# Reading a nanobody interface on a spore coat protein U domain

A lone lysine stood out in the binding site, a stretch of strands and loops otherwise made mostly of small or hydrophobic residues. It belonged to the target, a spore coat protein U domain-containing protein from Chitinophagaceae. The binder was a nanobody of 119 residues.

Target sequence: MKKVLLAAFALIATYGIADANVMTVQNLTACTYTLSTSTGQILTAPPGLSTFTSTGSLHFVATKVVYNFGVFPETTLGVGLGSPYANTMGQTTPPCLVGTTYYTGSWSQASPTANATLVIF

Starting nanobody: DVQLVESGGGLVQAGGSLRLSCAASGFTFSKETMYWGRQAPGKGREWVSGINSDSTIKAYASSVKGRFTISRDNAKNTLYLQMNNLKPEDTALYYCAKIDFGDKLTIYWGQGTQVTVSS

Predicted structure:
């Protein structure tokens, strides 16, 4: 009885989770960024490692990485499946960057429904 | 204005093939990453495939890999999806899409083309 109920709940949870993916963010800079994602989520990526789960039926396949979100001047880049690299060269330098005038985003994802990794450096 | 118009859907028996097309206008198609998505009855919309501007990166959902092939013709501003060995679970409204990285991330979708796979 308990085992059957746990299996049923695990199956339902797995089915619902199977409609989502995870974006792992390795933020190697000292800045905190706002992520405006392909799922419509607005997320915060502080320095270090963060993980986020997609909401709704769509998966993470792309994001903007924004410094100073909503405050002029913003610094921003976009990366995703098919557009895996970008940098902010030539834009306003975030004061939290050390040893560089721009940040770079690198997106890695095996398929549109696979988990994704974003590295910011 | 961005316009995406899909065509080539229809009714096909399981094991059959269809080729979808997406005519694009209102943006520089040759510089954009393009996507196919689909929505099956009673389900949410899901990604199917993506292709970068010069076709050097192509990616597929695990459920379609090996059966579907994404391609593009930048001279004709057209995106394609060749669908082989179709299964009843491929029955869906198929959309092409582009992602805009403007002030906020926006997905532009076409109106879709219906694919129905009978057993």
């Amino acid at each position: 009885m308990k085992k059957v109920l746990l299996a049923a709940f695990a199956l339902i949870a797995t089915y619902g989770i199977a409609d989502a993916n995870v974006m792992t963010v390795q933020n190697l800079t000292a800045c905190t960024y706002t992520l405006s994602t392909s799922t419509g989520q607005i997320l915060t990526a502080p320095p270090g490692l963060s993980t986020f789960t997609s909401t709704g039926s769509l998966h993470f396949v792309a994001t903007k990485v924004v410094y100073n979100f909503g405050v002029f001047p913003e610094t921003t880049l976009g990366v995703g499946l098919g557009s895996p690299y970008a940098n902010t060269m030539g834009q306003t330098t975030p004061p939290c960057l050390v040893g560089t005038t721009y940040y770079t985003g690198s997106w890695s994802q095996a398929s549109p429904t696979a988990n994704a990794t974003l590295v910011i450096f | 204005d961005v316009q995406l118009v899909e065509s080539g859907g229809g009714l096909v028996q399981a094991g059959g093939s269809l080729r979808l097309s997406c005519a694009a206008s209102g943006f520089t198609f040759s510089k954009e990453t393009m996507y196919w998505g689909r929505q099956a009855p009673g389900k949410g919309r899901e990604w199917v495939s993506g292709i970068n501007s010069d076709s050097t990166i192509k990616a597929y959902a695990s459920s379609v890999k090996g059966r579907f092939t994404i391609s593009r013709d930048n001279a004709k501003n057209t995106l394609y999806l060749q669908m082989n060995n179709l299964k009843p679970e491929d029955t869906a409204l198929y959309y092409c899409a582009k992602i805009d990285f403007g002030d906020k991330l926006t997905i532009y979708w076409g109106q879709g083309t219906q694919v129905t796979v009978s057993s």

Every structure and change in binding described here was computed, not measured. Numbering is sequential along each chain and follows no antibody scheme. Each mutant was made from the best nanobody so far, called the template.

At the start, the nanobody's CDR3 loop lay across the target strand bearing Ala62 and that lysine, Lys64. CDR1 and CDR2 met the target loop around Leu81 and Gly82, while framework residues covered the target's Ser57 to His59.

## The Leu81 loop and the neighbouring strands

The mutant p.Tyr35Arg/p.Asp103Pro altered CDR1 and CDR3. Tyr35 had rested on the target's Leu81 and hydrogen-bonded to its backbone, while the backbone of Asp103 had bonded to the target's Lys64. The mutant was predicted to associate less readily than the template. It could not be placed reliably, so its contacts were unknown. Either a charge beside a leucine or a proline constraining CDR3 could have been responsible.

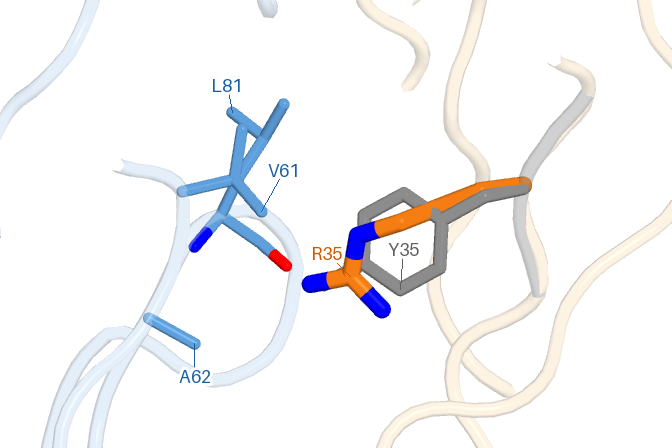
The p.Tyr35Arg mutation laid onto the earlier pose, with the old side chain in gray, the new one in orange and target Val61, Ala62 and Leu81 in blue. Here and below, any dashes link polar atoms that lie close in one sampled model; only those that persist from model to model count as bonds in the text.

In p.Ile99Tyr, an aromatic ring replaced a CDR3 side chain that had sat against the target's Ala62. Grafting it onto the template loosened the modelled grip. No dependable pose emerged, but tyrosine may have been too bulky for the space.

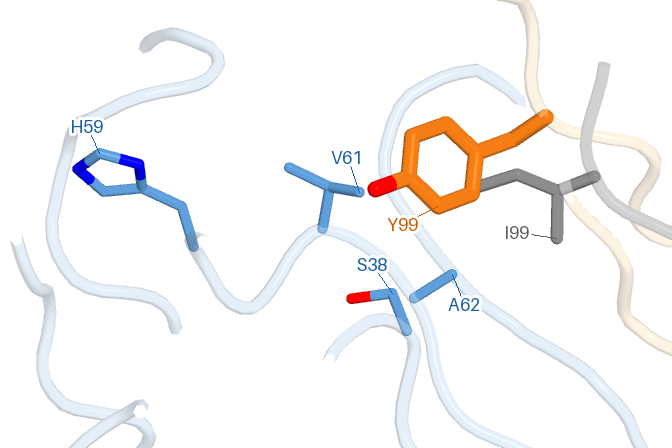
The p.Ile99Tyr mutation beside target Ser38, His59, Val61 and Ala62.

The mutation p.Ile107Leu rearranged a CDR3 side chain that had only grazed the target's Ser38 and Leu58. Predicted binding strength seemed lower than for the template. The pose was uncertain, and such faint original contacts did not explain the loss.

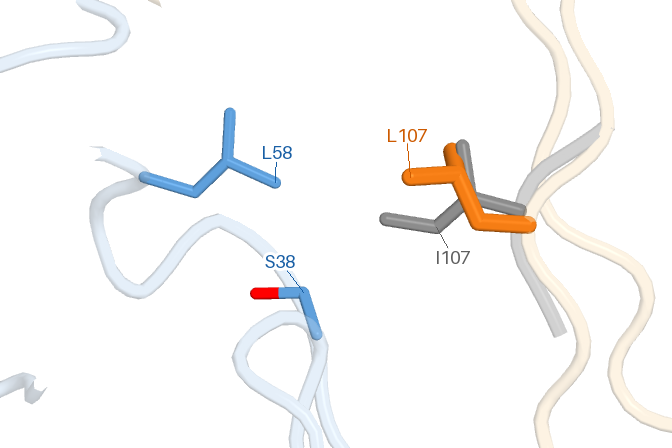
The p.Ile107Leu mutation laid onto the earlier pose, near target Ser38 and Leu58.

The pair p.Tyr35Met/p.Phe101His replaced the ring on the target's Leu81 and the CDR3 ring covering the target's Ala62, Gly78 and Val79. This mutant was expected to associate less readily than the template. Its placement was unresolved. Poorer hydrophobic packing was plausible, although the comparison could not separate the two mutations.

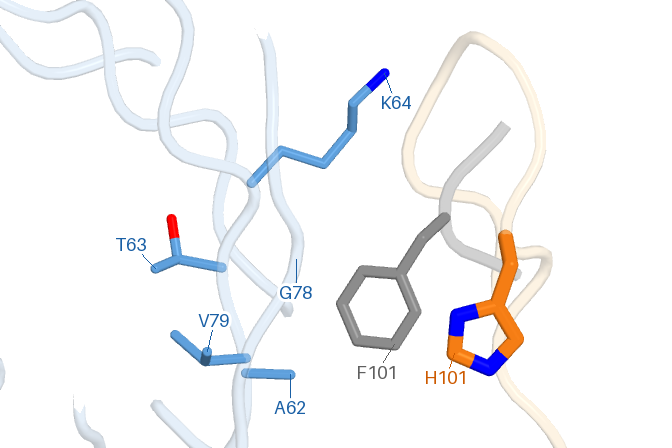
The p.Phe101His mutation laid onto the earlier pose, with target Ala62, Lys64, Gly78 and Val79.

The mutant p.Lys104Ile/p.Ile107Val changed the rim of the interface. Lys104 had brushed the target's Ser36 and Lys64, and Ile107 the target's Ser38 and Leu58. Adding both mutations improved the predicted grip, and this mutant became the template.

Ile104 lightly touched the target's Ser36, Ile42, Lys64 and Phe69, and Val107 just reached the target's Ser38. The unchanged binder residue Leu105 gained a backbone hydrogen bond to the target's Ser36. Removing a positive charge near the target's lysine may have let the loop settle. Valine also kept the beta branching that leucine had lacked at position 107, but neither mutation could be credited alone.

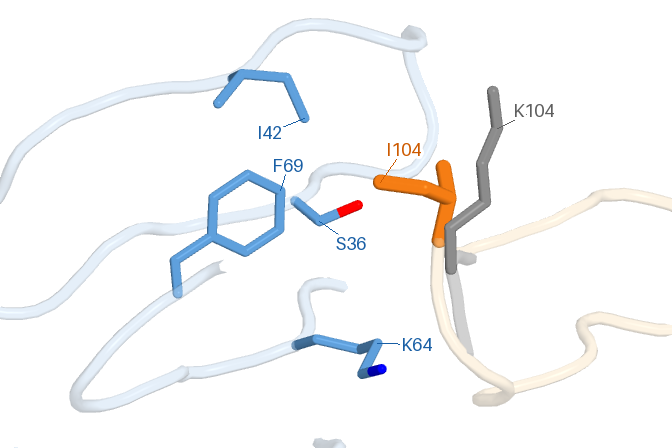
The p.Lys104Ile mutation among target Ser36, Ile42, Lys64 and Phe69.

## CDR1 and the loop from Leu81 to Ser83

The mutation p.Thr33Gln lengthened a residue that had lain against the target's Gly82 and hydrogen-bonded to its Ser83. Computed binding strength appeared lower than for the template. No trustworthy pose was found. Glutamine can form hydrogen bonds too, but it was probably too long for so close an approach.

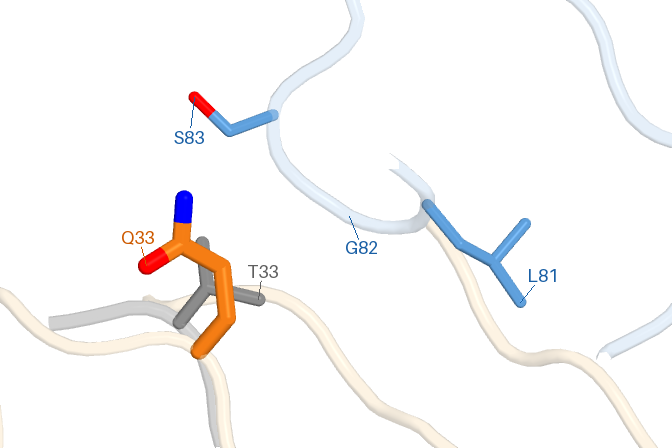
The p.Thr33Gln mutation facing target Leu81, Gly82 and Ser83.

With p.Tyr35Phe, the nanobody lost a hydroxyl group. In this template, Tyr35 had leaned on the target's Val61 and Leu81 without its earlier hydrogen bond. The mutant was predicted to associate more readily and became the new template. Phe35 kept the same neighbours, suggesting that this greasy patch suited the ring and offered little in return for burying a polar group.

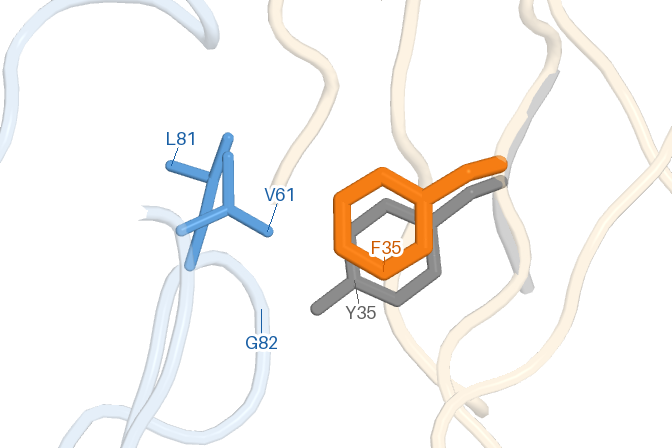
The p.Tyr35Phe mutation beside target Val61, Leu81 and Gly82.

In p.Phe35His/p.Phe101Ser, polar residues replaced that ring and the one lying on the target's Ala62, Lys64, Gly78 and Val79. Grafting them onto the template greatly loosened the modelled grip. New contacts could not be assigned, but hydrophobic packing had probably suffered at one or both sites.

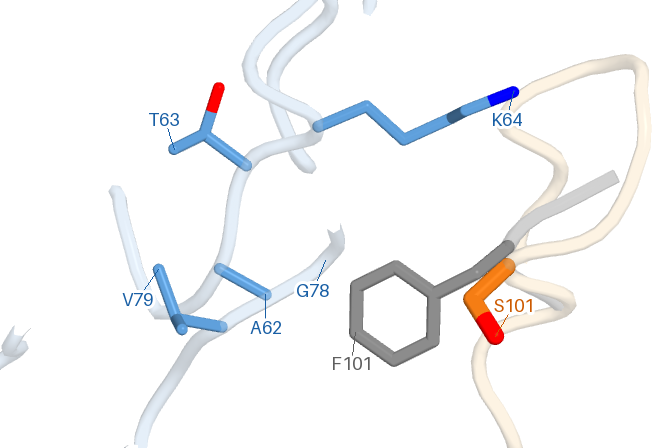
The p.Phe101Ser mutation laid onto the earlier pose, with target Ala62, Lys64, Gly78 and Val79.

The mutant p.Thr33Ala/p.Ser55Gly trimmed two side chains. Thr33 had nestled against the target's Gly82, bonding to its backbone and to the neighbouring Ser83, whereas Ser55 in CDR2 had made no consistent contact. Predicted binding strength fell far below the template's, and no reliable pose remained. Loss of the threonine hydroxyl was a likely cause, though glycine could also have loosened CDR2.

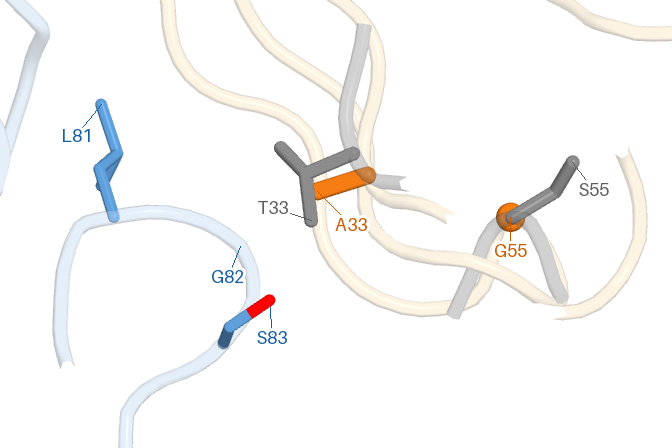
The p.Thr33Ala/p.Ser55Gly mutations with target Leu81, Gly82 and Ser83.

The pair p.Thr33Trp/p.Ile104Leu replaced the same hydrogen-bonding threonine, along with an isoleucine that had skimmed the target's Ser36 and Lys64. The mutant was expected to associate far less readily than the template. Its position was uncertain. Tryptophan may have crowded the target loop, although the leucine's share was unknown.

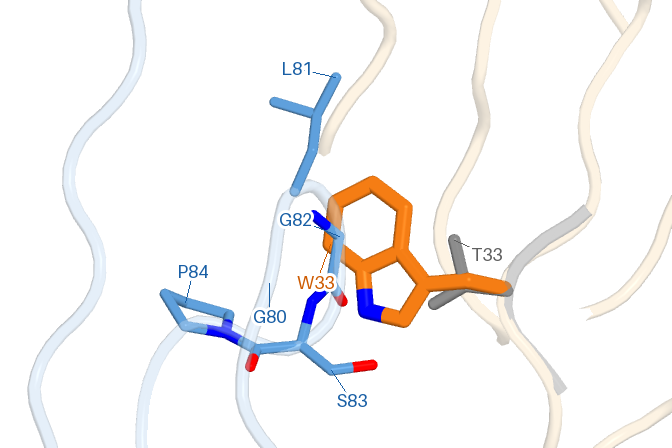
The p.Thr33Trp mutation laid onto the earlier pose, along target Gly80 to Pro84.

## The surface around Val61 and Ala62

The mutation p.Leu105Gly removed a CDR3 side chain that had spanned the target's Ser36 to Ser38 and Ala62 to Lys64. The leucine's backbone had also bonded to that Ser36. Putting glycine into the template sharply weakened the predicted grip. No convincing pose was obtained. Glycine presumably left a gap over the two strands and made the loop more flexible.

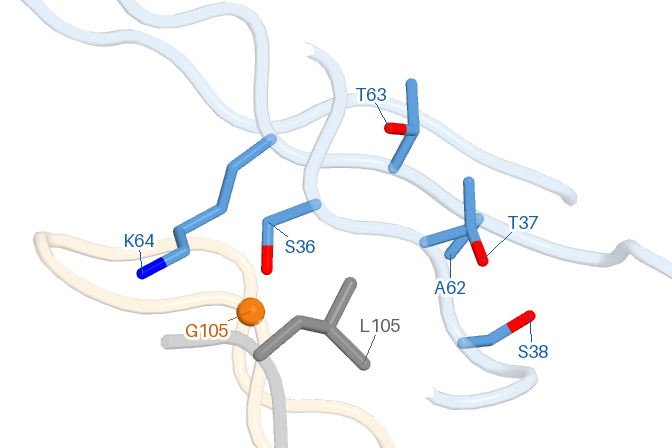
The p.Leu105Gly mutation with target Ser36 to Ser38 and Ala62 to Lys64.

The mutant p.Phe101Trp/p.Leu105Pro changed that bridging leucine together with the ring on the target's Ala62, Lys64, Gly78 and Val79. Computed binding strength seemed far lower than for the template. With the pose unresolved, an oversized ring and a backbone distorted by proline were both possible explanations.

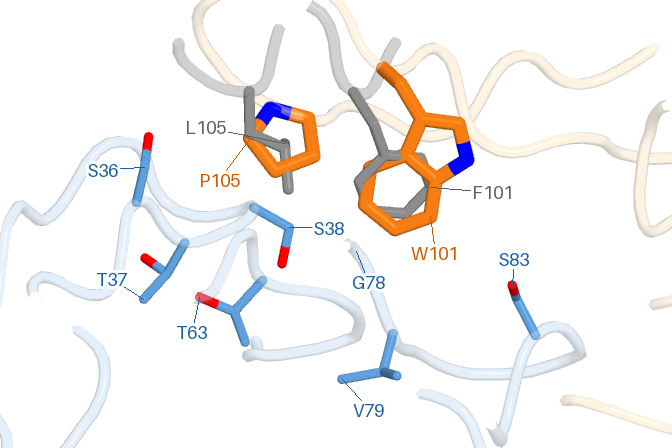
The p.Phe101Trp/p.Leu105Pro mutations near target Ser36 to Ser38, Thr63, Gly78 and Val79.

Next, p.Phe101His was tried alone, altering the same ring over the target's Ala62 and its neighbours. The mutant was predicted to associate much less readily than the template, and it could not be placed with confidence. Histidine is aromatic but smaller and more polar, so a ring in itself was apparently not enough.

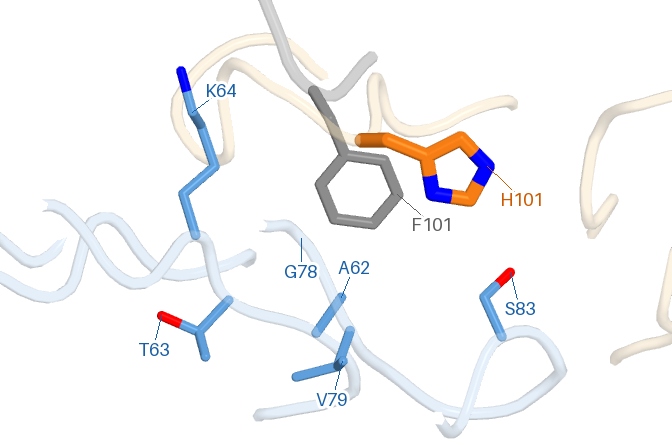
The p.Phe101His mutation laid onto the earlier pose, with target Ala62, Lys64, Gly78, Val79 and Ser83.

In p.Thr33Pro/p.Phe35Tyr, proline replaced the threonine bonded to the target's Gly82 and Ser83, and the ring on the target's Val61 and Leu81 regained its hydroxyl. Grafting in the pair greatly loosened the modelled grip.

Pro33 still touched the target's Gly82 but made none of threonine's hydrogen bonds. Tyr35 bonded to the backbone of that glycine and lost the hydrophobic packing. The new bond apparently could not repay the combined losses.

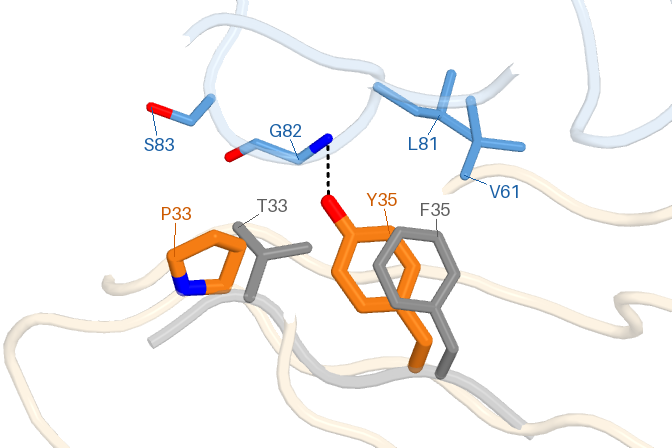
The p.Thr33Pro/p.Phe35Tyr mutations with target Val61, Leu81, Gly82 and Ser83.

## CDR3 around the target's Lys64

The mutant p.Phe101Arg/p.Asp103Tyr replaced a ring that had lain against the target's Lys64 and nearby strand residues, and an aspartate whose backbone had bonded to that lysine. Predicted binding strength was far lower than for the template. No reliable contacts could be read, but adding a positive charge and removing a negative one beside a lysine was probably unfavorable.

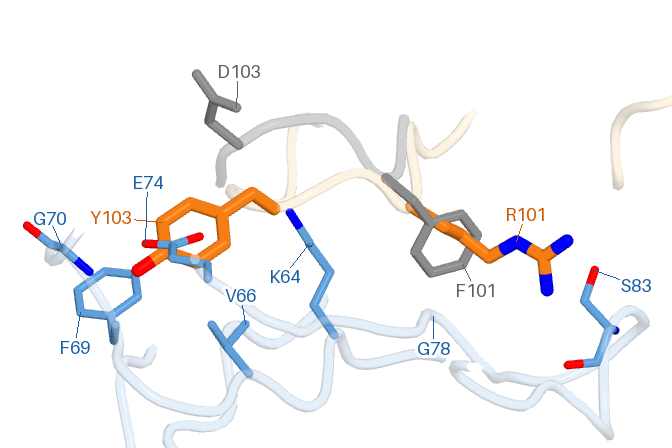
The p.Phe101Arg/p.Asp103Tyr mutations laid onto the earlier pose, near target Lys64, Val66, Phe69, Glu74 and Gly78.

The mutation p.Asp103Glu added a methylene to the acidic residue whose backbone had bonded to the target's Lys64. The mutant was expected to associate more readily and was carried forward as the template. Glu103 made the same backbone bond, so the contacts did not explain the gain. Its longer reach may have placed the negative charge more favorably near the lysine, though no salt bridge was identified.

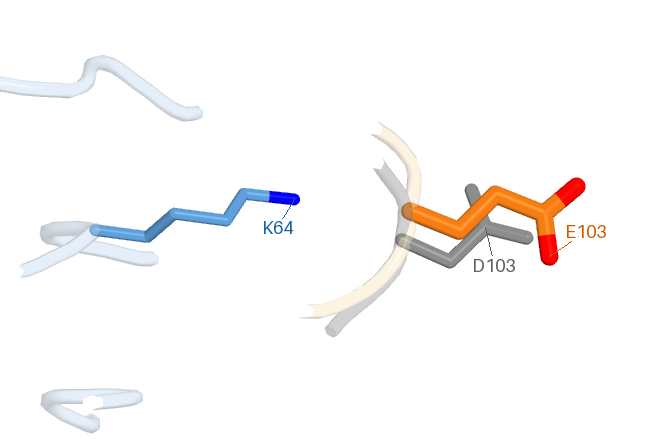
The p.Asp103Glu mutation beside target Lys64.

With p.Glu103Gly, that backbone partner of the target's Lys64 lost its side chain. Introducing glycine loosened the template's predicted grip. Gly103 kept the bond, while a neighbouring backbone bond to the lysine shifted from the binder's Gly102 to its Phe101. The lost charge or a rearranged loop could have accounted for the decline.

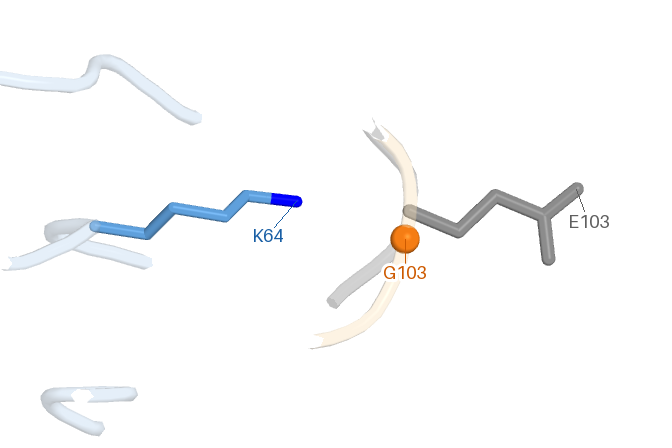
The p.Glu103Gly mutation beside target Lys64.

The pair p.Ile99Tyr/p.Gly102Tyr put rings in place of the isoleucine on the target's Ala62 and the glycine whose backbone had bonded to the target's Lys64. Computed binding strength appeared far below the template's, and the pose was indeterminate. Tyr99 had already been unfavorable in an earlier template, and replacing glycine may have added strain to the loop.

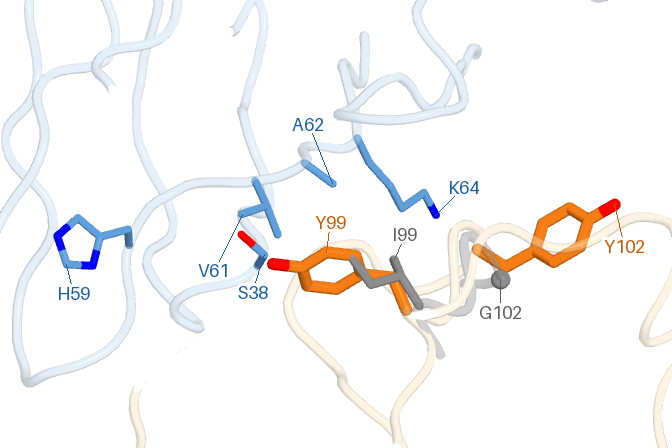
The p.Ile99Tyr/p.Gly102Tyr mutations laid onto the earlier pose, with target Ser38, His59, Val61, Ala62 and Lys64.

In p.Phe101Leu, an aliphatic side chain replaced the ring resting on the target's Ala62, Lys64 and Gly78. The mutant was predicted to associate far less readily than the template, and it had no dependable pose. Taken with the histidine mutant, this suggested that the surface needed a partner both flat and nonpolar.

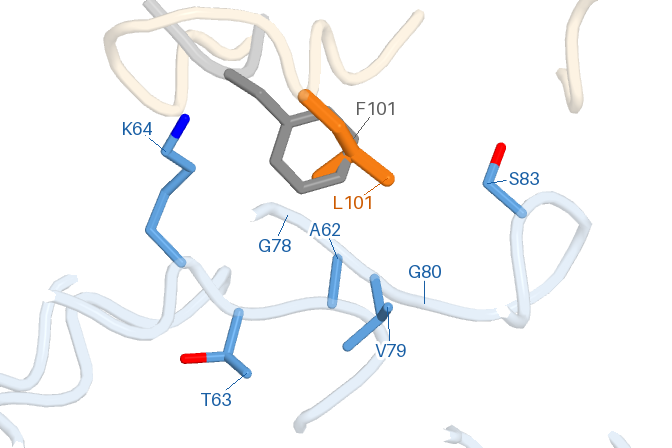
The p.Phe101Leu mutation near target Ala62, Lys64, Gly78 and Val79.

## The whole interface

The best design was p.Tyr35Phe/p.Asp103Glu/p.Lys104Ile/p.Ile107Val. Its predicted binding was far better than that of the starting nanobody, and its interface was modelled with moderate confidence.

Final nanobody: DVQLVESGGGLVQAGGSLRLSCAASGFTFSKETMFWGRQAPGKGREWVSGINSDSTIKAYASSVKGRFTISRDNAKNTLYLQMNNLKPEDTALYYCAKIDFGEILTVYWGQGTQVTVSS

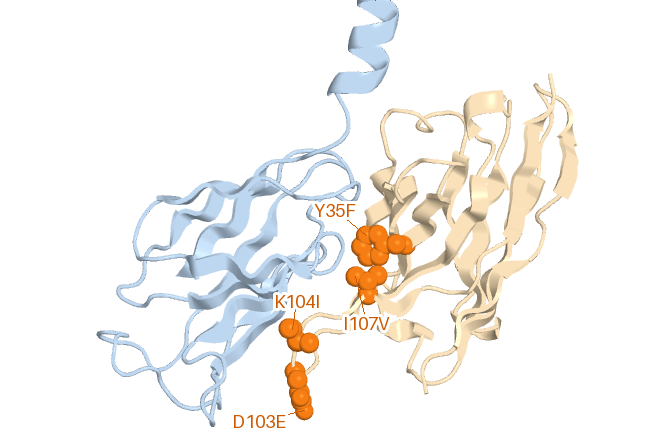
The final complex, with the target in pale blue, the binder in pale orange and side chains that differ from the start as orange spheres.

Several binder contacts were never varied, so their preferences remained unknown. In the framework, Arg45 bonded through its backbone to the target's Ser57, Trp47 covered the target's Leu58, His59, Val61 and Pro112, and Trp109 also met that leucine. In CDR2, Asn52 touched the target's Gly82, and Ala59 the target's Leu81 and Pro112.

In CDR3, the predictions favored a closely fitted hydrophobic set of Ile99, Phe101 and Leu105 around the target's Ala62. Beside the target's Lys64, they favored keeping Gly102 and using glutamate at 103, with Ile104 and Val107 together at the rim. In CDR1, they favored a small hydrogen-bonding threonine at 33 against the target's Gly82 and Ser83, and a nonpolar phenylalanine at 35 on the target's Val61 and Leu81.

The predictions argued against tyrosine at binder position 99, histidine or leucine at 101, glycine at 103 or 105, leucine at 107 and a long side chain at 33. More tentatively, they also disfavored proline in the contacting loops and positive charge near the target's lysine.